# Side chains at the interface of a minibinder and a hydrolase

The binder covers a mostly helical surface of a haloacid dehalogenase-like hydrolase from Erysipelotrichia, where leucines, prolines and aromatic rings lie among charged side chains. It is a minibinder of 64 residues that lays two helices across this patch. All structures and effects described here come from computer prediction, and none has been measured.

Target sequence: MNVYDFDKTIYRNDSTVDFYLWQLARHPLLIRFRPKQLLGFFLYYGIHVINKTEMKNYFYCYLKAIKDIDSDVVTFWDSHIDGVNKWYLEKHRDDDVVISASATFLVKEACHRLGIKTVICSEVDPYTGEVMGENCNGAQKPIRFREEGFKAEDIEEFYSDSYGDTPMALLAKKSYLVKGEKLIDWGSDRK

Starting binder: WTRAERLLIMRLVAMALAMDIALYGFLKRQGKDPEGPEIFGRFIVATIELYARLDREEREYRRQ

Predicted starting complex, target first:
Amino acid sequence: MNVYDFDKTIYRNDSTVDFYLWQLARHPLLIRFRPKQLLGFFLYYGIHVINKTEMKNYFYCYLKAIKDIDSDVVTFWDSHIDGVNKWYLEKHRDDDVVISASATFLVKEACHRLGIKTVICSEVDPYTGEVMGENCNGAQKPIRFREEGFKAEDIEEFYSDSYGDTPMALLAKKSYLVKGEKLIDWGSDRK
Amino acid sequence: WTRAERLLIMRLVAMALAMDIALYGFLKRQGKDPEGPEIFGRFIVATIELYARLDREEREYRRQ
Repeated sequence: MNVYDFDKTIYRNDSTVDFYLWQLARHPLLIRFRPKQLLGFFLYYGIHVINKTEMKNYFYCYLKAIKDIDSDVVTFWDSHIDGVNKWYLEKHRDDDVVISASATFLVKEACHRLGIKTVICSEVDPYTGEVMGENCNGAQKPIRFREEGFKAEDIEEFYSDSYGDTPMALLAKKSYLVKGEKLIDWGSDRK
Repeated sequence: WTRAERLLIMRLVAMALAMDIALYGFLKRQGKDPEGPEIFGRFIVATIELYARLDREEREYRRQ
């Protein structure tokens, strides 16, 4: 099967950021959560005293103020699903696997519309914003892939926009770096 | 929302923008990963646009 990251790979933007900014434009008072989000960013990126999962908990605190998250996710993708890259629509297969650090509640709706049945993402409670378990990034992606019952030798192709996904890329028979609508061989732009 | 609520939100957006710019500048001086600064860049642009929208609505209200 082929394995894909979602954000800036299948979808041209970061869907977590798109969803947040879309919500902020609709509900400007959500800006009141920004100081807590910035504290989390500072503690993680600035002084490195929390991990990425903890930083995500700070970021997602705004979800508590969303009245109907299930309806909002549907409405969001109604207006954003055209952000899927054309090269993916041409390559899509029924057995594709998406593995992403973004929240399952958000990515799963997009994948459903695309006919992608297997979605391995970060588990975020859509009502509290709590990240349950480990953030699905970097070396956690191979762990989650195997926990879902998949074998590394069955990975034909892997696609991602970031070398942070090298742990997954090394498992695939062939891996590509995604730059929008361009696909290049993994590692080829480091020389 | 009321005019008073719009004016309050404009102040909160301005404060949040200042905090974002300060943290972005701090991270950039540290030579941090561009992925981090990219996220702040999108938020900075969006909060400027939100402020401009609210300010335009206030100016239009005052002209009636």

The binder's first helix runs from target Pro28 past target Arg34 to target Tyr45. Its second helix covers target Leu21 and Leu24 and forms salt bridges with target Lys8 and Asp18. Substitutions are always in the binder, and residues belong to the binder unless labelled as the target's. Each mutant is made from the running best and compared with it, beginning with the starting design.

## The connecting loop and its neighbourhood

K32R replaces Lys32, a loop residue that only grazes target Tyr45 and His48. Predicted binding is unchanged, and the starting design remains the running best. Arg32 just brushes target His48, so exchanging these positive side chains probably alters little at the interface.

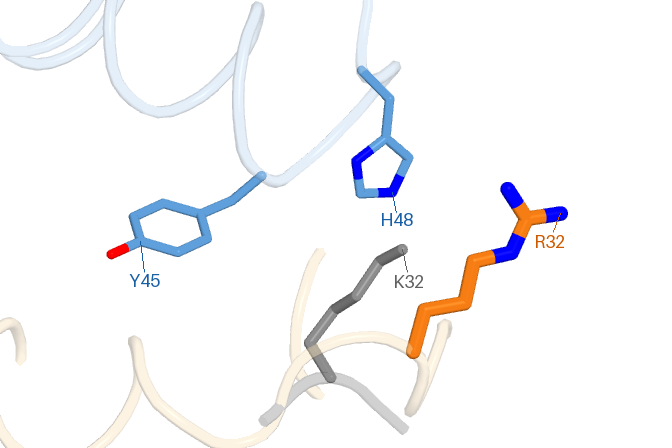
K32R beside target Tyr45 and His48, with the old side chain in gray, the new one in orange and target residues in blue. Only one of the repeated predictions is pictured each time, with dashes for its possible hydrogen bonds; the discussion ignores those that don't recur across predictions.

F26Y adds a hydroxyl to Phe26, which rests on target Phe42 from late in the first helix. The substitution is predicted to be tolerated, but is not carried forward. Tyr26 keeps that contact and also reaches target Gly46, suggesting that either ring serves here.

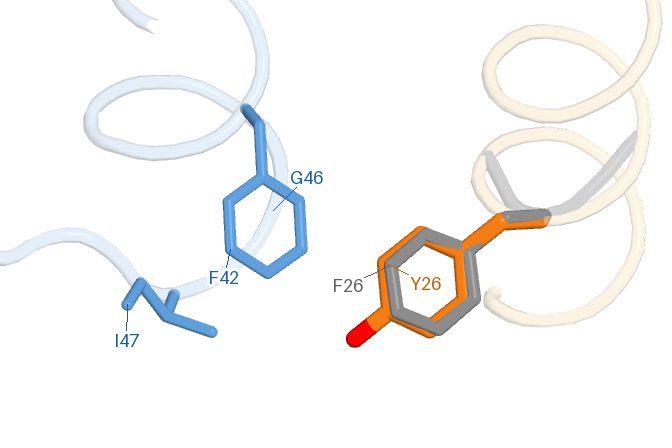
F26Y with target Phe42, Gly46 and Ile47.

## Around target Arg34

F43W enlarges Phe43, which sits in the second helix against target Tyr20, Leu21 and Arg34. Predicted binding is unchanged, so phenylalanine stays. Trp43 leaves target Leu21 and reaches target Gln37, Phe41 and Phe59. Elsewhere, Thr47 gains a hydrogen bond to target Arg34, while Met19 and Asp20 lose their packing against target Leu38. The gains and losses may cancel.

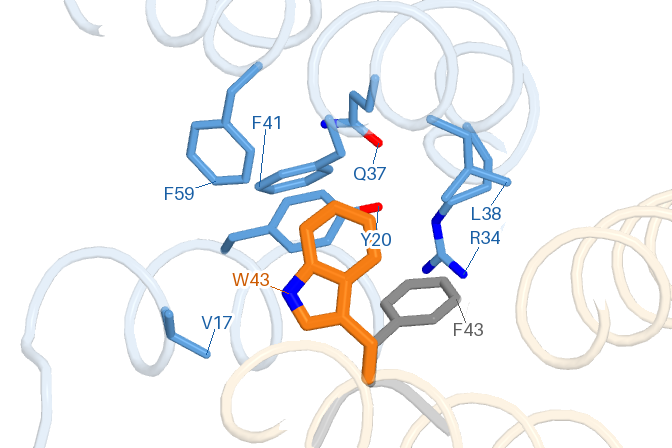
F43W among target residues including Tyr20, Arg34, Gln37, Phe41 and Phe59.

D20Y replaces Asp20 of the first helix, which forms a salt bridge with target Arg34 and lies against target Leu38. Predicted binding is greatly reduced, and the mutant is set aside. Tyr20 touches both residues and hydrogen-bonds to the arginine, but cannot complement its charge. The lost charge pairing is a likely cause, although the bulky ring may also disturb its neighbours: Ala16 loses contact with target Arg34, and Met19 with target Pro35.

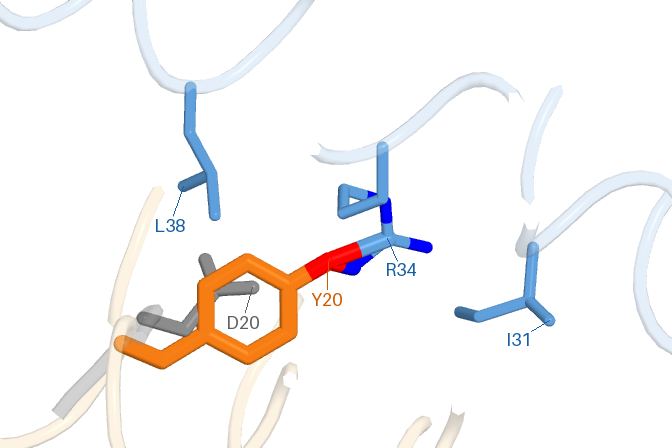
D20Y with target Ile31, Arg34 and Leu38.

## The stretch from target Leu24 to Ile31

L50F puts an aromatic ring in place of Leu50, which nestles against target Leu24 and Pro28 from the second helix. This mutant is expected to be a much weaker binder, and leucine is retained. Phe50 touches only the proline. A flat, rigid ring probably fits this spot less well than a branched aliphatic chain.

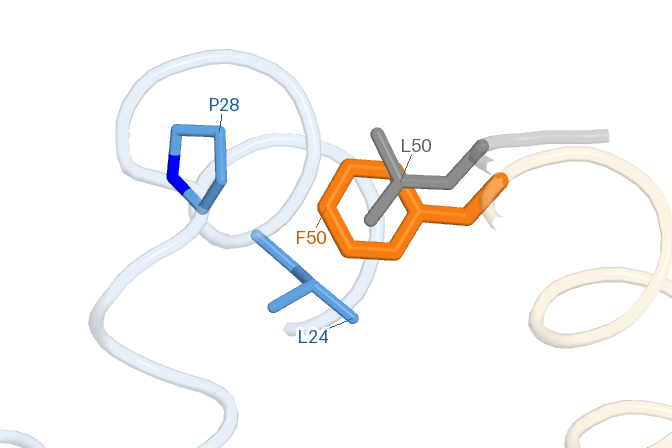
L50F with target Leu24 and Pro28.

L12K introduces a charge at Leu12, a first-helix residue in contact with target Ile31. Predicted binding is improved, and the mutant becomes the running best. Lys12 scarcely reaches target Ile31, so its own contacts do not explain the gain. Farther away, Phe26 now meets target Gly46 and Ile39 meets target Phe41 and Tyr45, while Asp20 leaves target Leu38. The binder may settle a little differently on the surface.

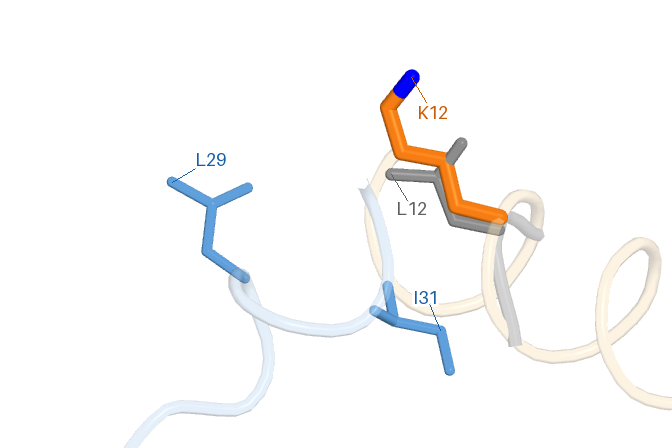
L12K with target Leu29 and Ile31.

L50W, made with Lys12 in place, exchanges the leucine lying on target Leu24 and Pro28 for tryptophan. The predicted effect is strongly negative, and the running best stands. Trp50 touches target Ala25 and Pro28, while Phe43 and Thr47 both lose their contacts with target Arg34. The large ring plausibly shifts the second helix.

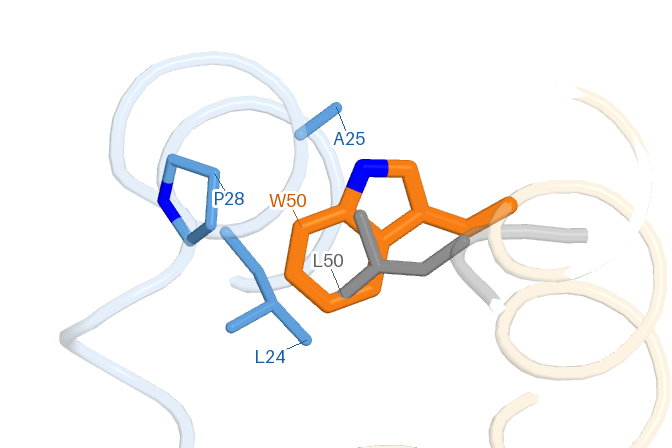
L50W with target Leu24, Ala25 and Pro28.

W1M changes the N-terminal Trp1, which leans on target Leu29 in the running best. The mutant is a better predicted binder, so Met1 is carried forward together with Lys12. Met1 lies against target Pro28, and Lys12 now makes fuller contact with target Ile31. A slimmer, flexible side chain may be easier to accommodate at this edge.

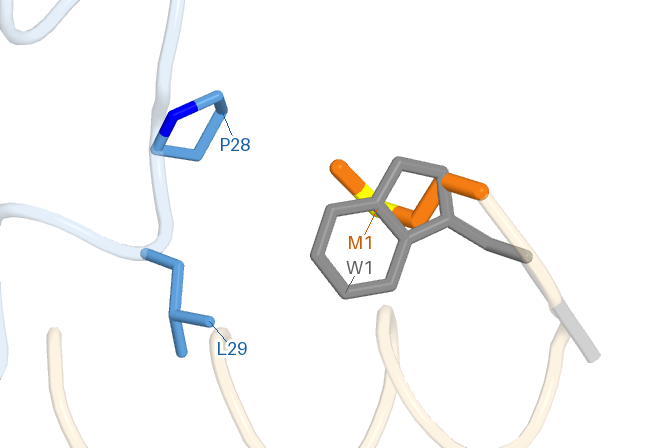
W1M with target Pro28 and Leu29.

I9A trims Ile9, which contacts target Pro28 and Leu29 from the first helix. The substitution is predicted to be tolerated, though it is not adopted. Ala9 keeps only the leucine contact, but Glu5 and Leu8 also close in on target Leu29, and Lys12 reaches target Arg32. These neighbours may compensate for the missing bulk.

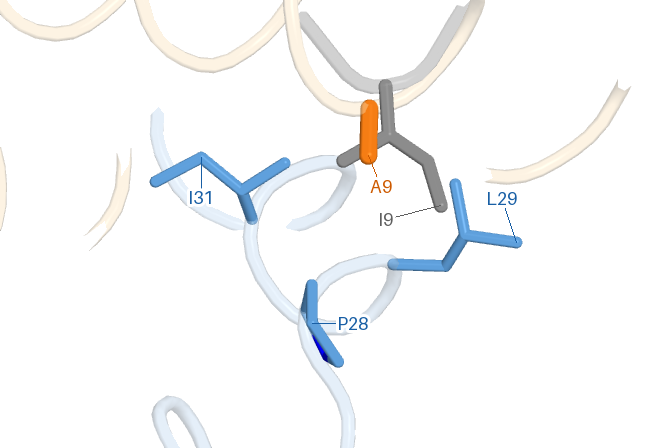
I9A with target Pro28, Leu29 and Ile31.

## Along the two helices

M15E places an acid at Met15, a first-helix residue with no consistent target contact. Predicted binding is unchanged, and methionine stays. Glu15 has no steady partner either, which probably explains the neutral result, even though Lys12 slips off target Ile31.

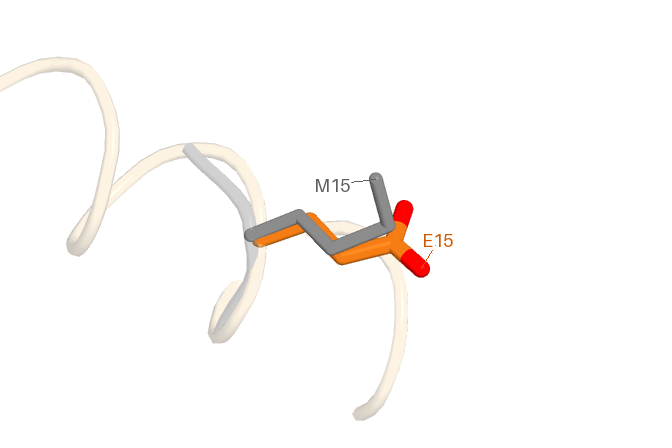
M15E, with no target residue near enough to be drawn.

A46S adds a hydroxyl to Ala46, which faces target Leu21 from the second helix and touches it. The predicted effect is neutral, leaving the running best as it is. Ser46 makes the same contact, presumably because it is nearly as small as alanine.

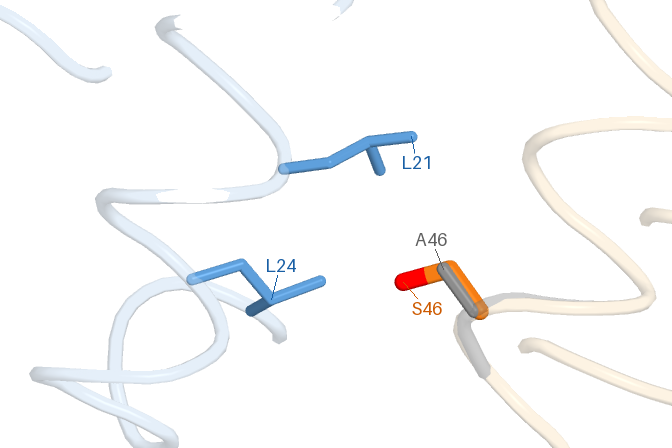
A46S with target Leu21 and Leu24.

F43E puts a carboxylate in place of the Phe43 ring, which in the running best touches target Tyr20, Leu21, Arg34 and Phe41. Predicted binding is reduced, and the substitution is dropped. Glu43 forms a salt bridge with target Arg34 but gives up the other partners, and Ile39 loses target Tyr45. Since tryptophan is tolerated here, broad nonpolar coverage seems to be worth more than an added charge pair.

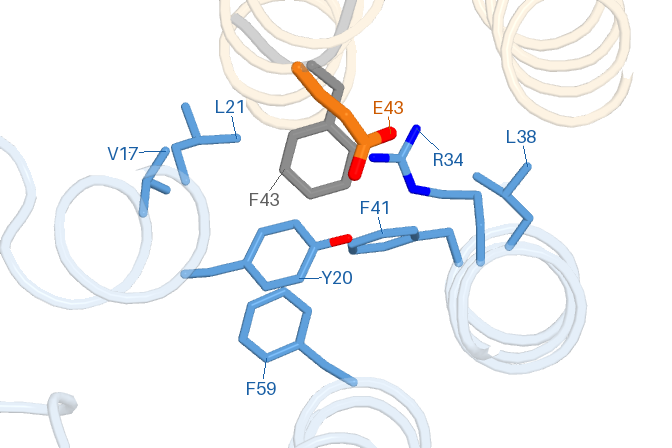
F43E among target residues including Tyr20, Leu21, Arg34 and Phe41.

L50W is now made in the design carrying both Met1 and Lys12, where Leu50 still sits against target Leu24 and Pro28. The mutant is a far poorer predicted binder and is not kept. This time Trp50 holds both partners and adds target Ile31, yet the hydrogen bonds from Thr47 to target Arg34 and from Arg53 to the target Ala25 backbone disappear. Taken together, the aromatic variants suggest that extra bulk fits poorly here, even when the ring itself touches more of the target.

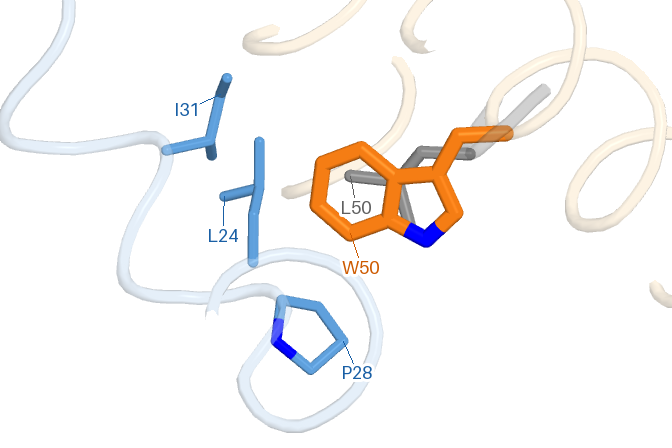
L50W with target Leu24, Pro28 and Ile31.

M19S shortens Met19, which rests on target Leu38 from the first helix. The substitution is predicted to be tolerated, and the running best keeps methionine. Ser19 only skims that leucine, so the original contact appears to contribute little.

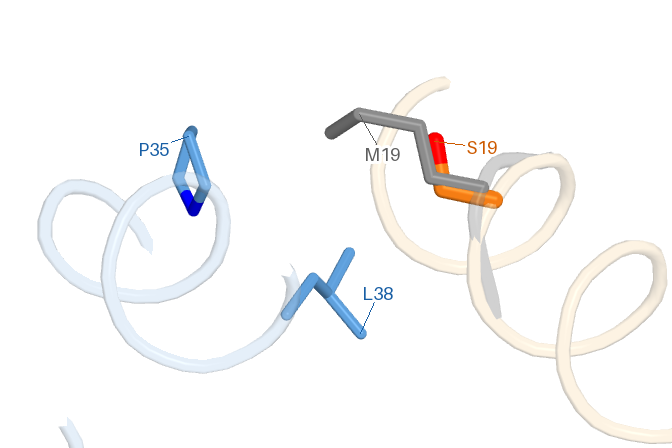
M19S with target Pro35 and Leu38.

## The rim of the interface

R53W replaces Arg53, which donates a hydrogen bond from the second helix to the backbone of target Ala25. The substitution is predicted to be severely damaging, so arginine remains. Trp53 loses that bond and makes only glancing contact with target Pro28. At the opposite end of the helix, Glu35 and Ile39 lose their packing against target Tyr45, which suggests that the arginine helps position the whole helix.

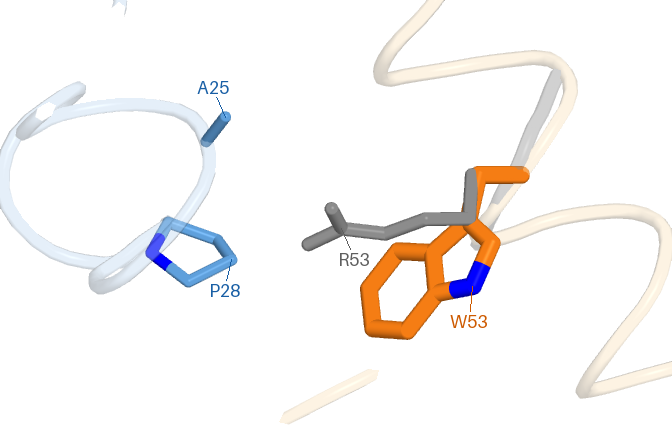
R53W with target Ala25 and Pro28.

I9W enlarges the isoleucine that lies against target Pro28 and Leu29. The mutant is expected to be a weaker binder and is set aside. Trp9 leaves the proline and spreads over target Leu29, Ile31 and Arg32, while Lys12 loses target Ile31. With alanine tolerated, this position seems more sensitive to excess volume than to a shortage of it.

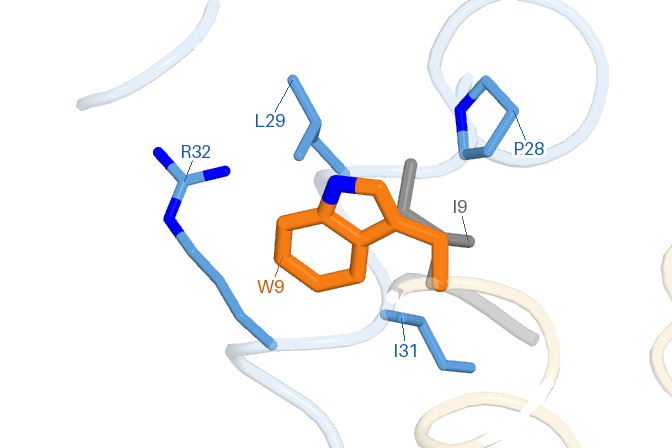
I9W with target Pro28, Leu29, Ile31 and Arg32.

E38G removes the side chain of Glu38, which pairs with target Lys8 from early in the second helix. The predicted effect is negative, and glutamate is retained. Gly38 has no lasting target contact. Although Asp20 regains target Leu38, Phe26 and Gln30 lose target Gly46, and Asp33 loses target Tyr45. Both the missing salt bridge and glycine's tendency to loosen helices could contribute.

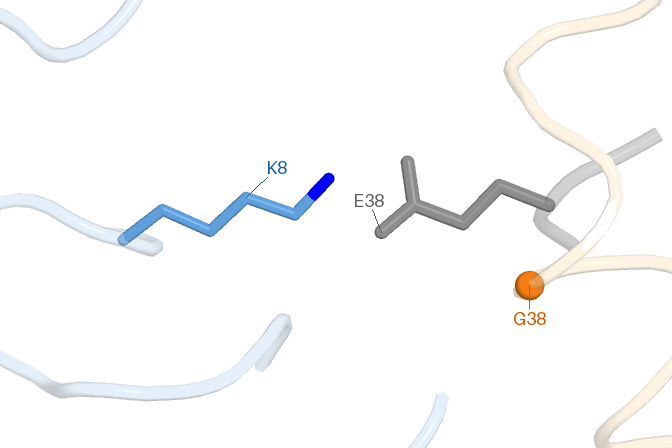
E38G with target Lys8.

## The interface as a whole

The best design overall is W1M+L12K, a far better predicted binder than the starting design, with a confidently modelled interface.

Final binder: MTRAERLLIMRKVAMALAMDIALYGFLKRQGKDPEGPEIFGRFIVATIELYARLDREEREYRRQ

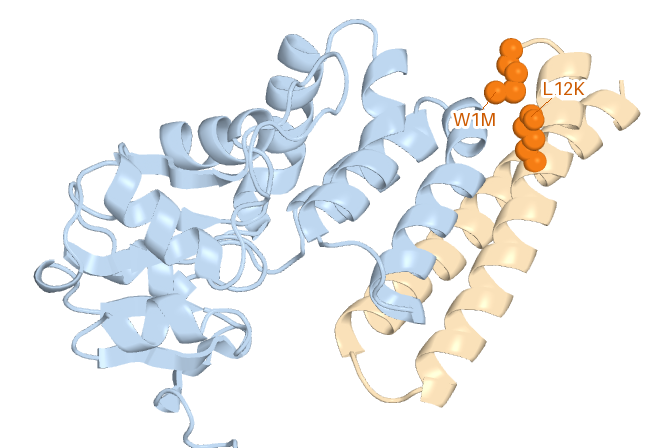
The final complex, with the target in pale blue, the binder in pale orange and the side chains of W1M+L12K as orange spheres.

## What this target wants from a binder

The predictions favor a closely fitted nonpolar face supported by specific polar contacts. The most sensitive binder positions are Asp20, whose acid pairs with target Arg34; Leu50, whose branched chain fits against target Leu24 and Pro28; and Arg53, which hydrogen-bonds to the target Ala25 backbone. They also favor an aromatic ring at position 43 and glutamate at position 38, opposite target Lys8.

Near target Pro28 and Ile31, the predictions prefer methionine to tryptophan at position 1 and lysine to leucine at position 12. There appears to be some freedom at positions 15 and 19, room for conservative changes at 26, 32 and 46, and room for a smaller residue at 9.

The changes to avoid, by these predictions, are aromatic rings at positions 9, 20, 50 and 53, an acid at 43 and glycine at 38. On this surface, a side chain that touches more of the target does not necessarily improve predicted binding, especially when existing polar contacts are lost in exchange.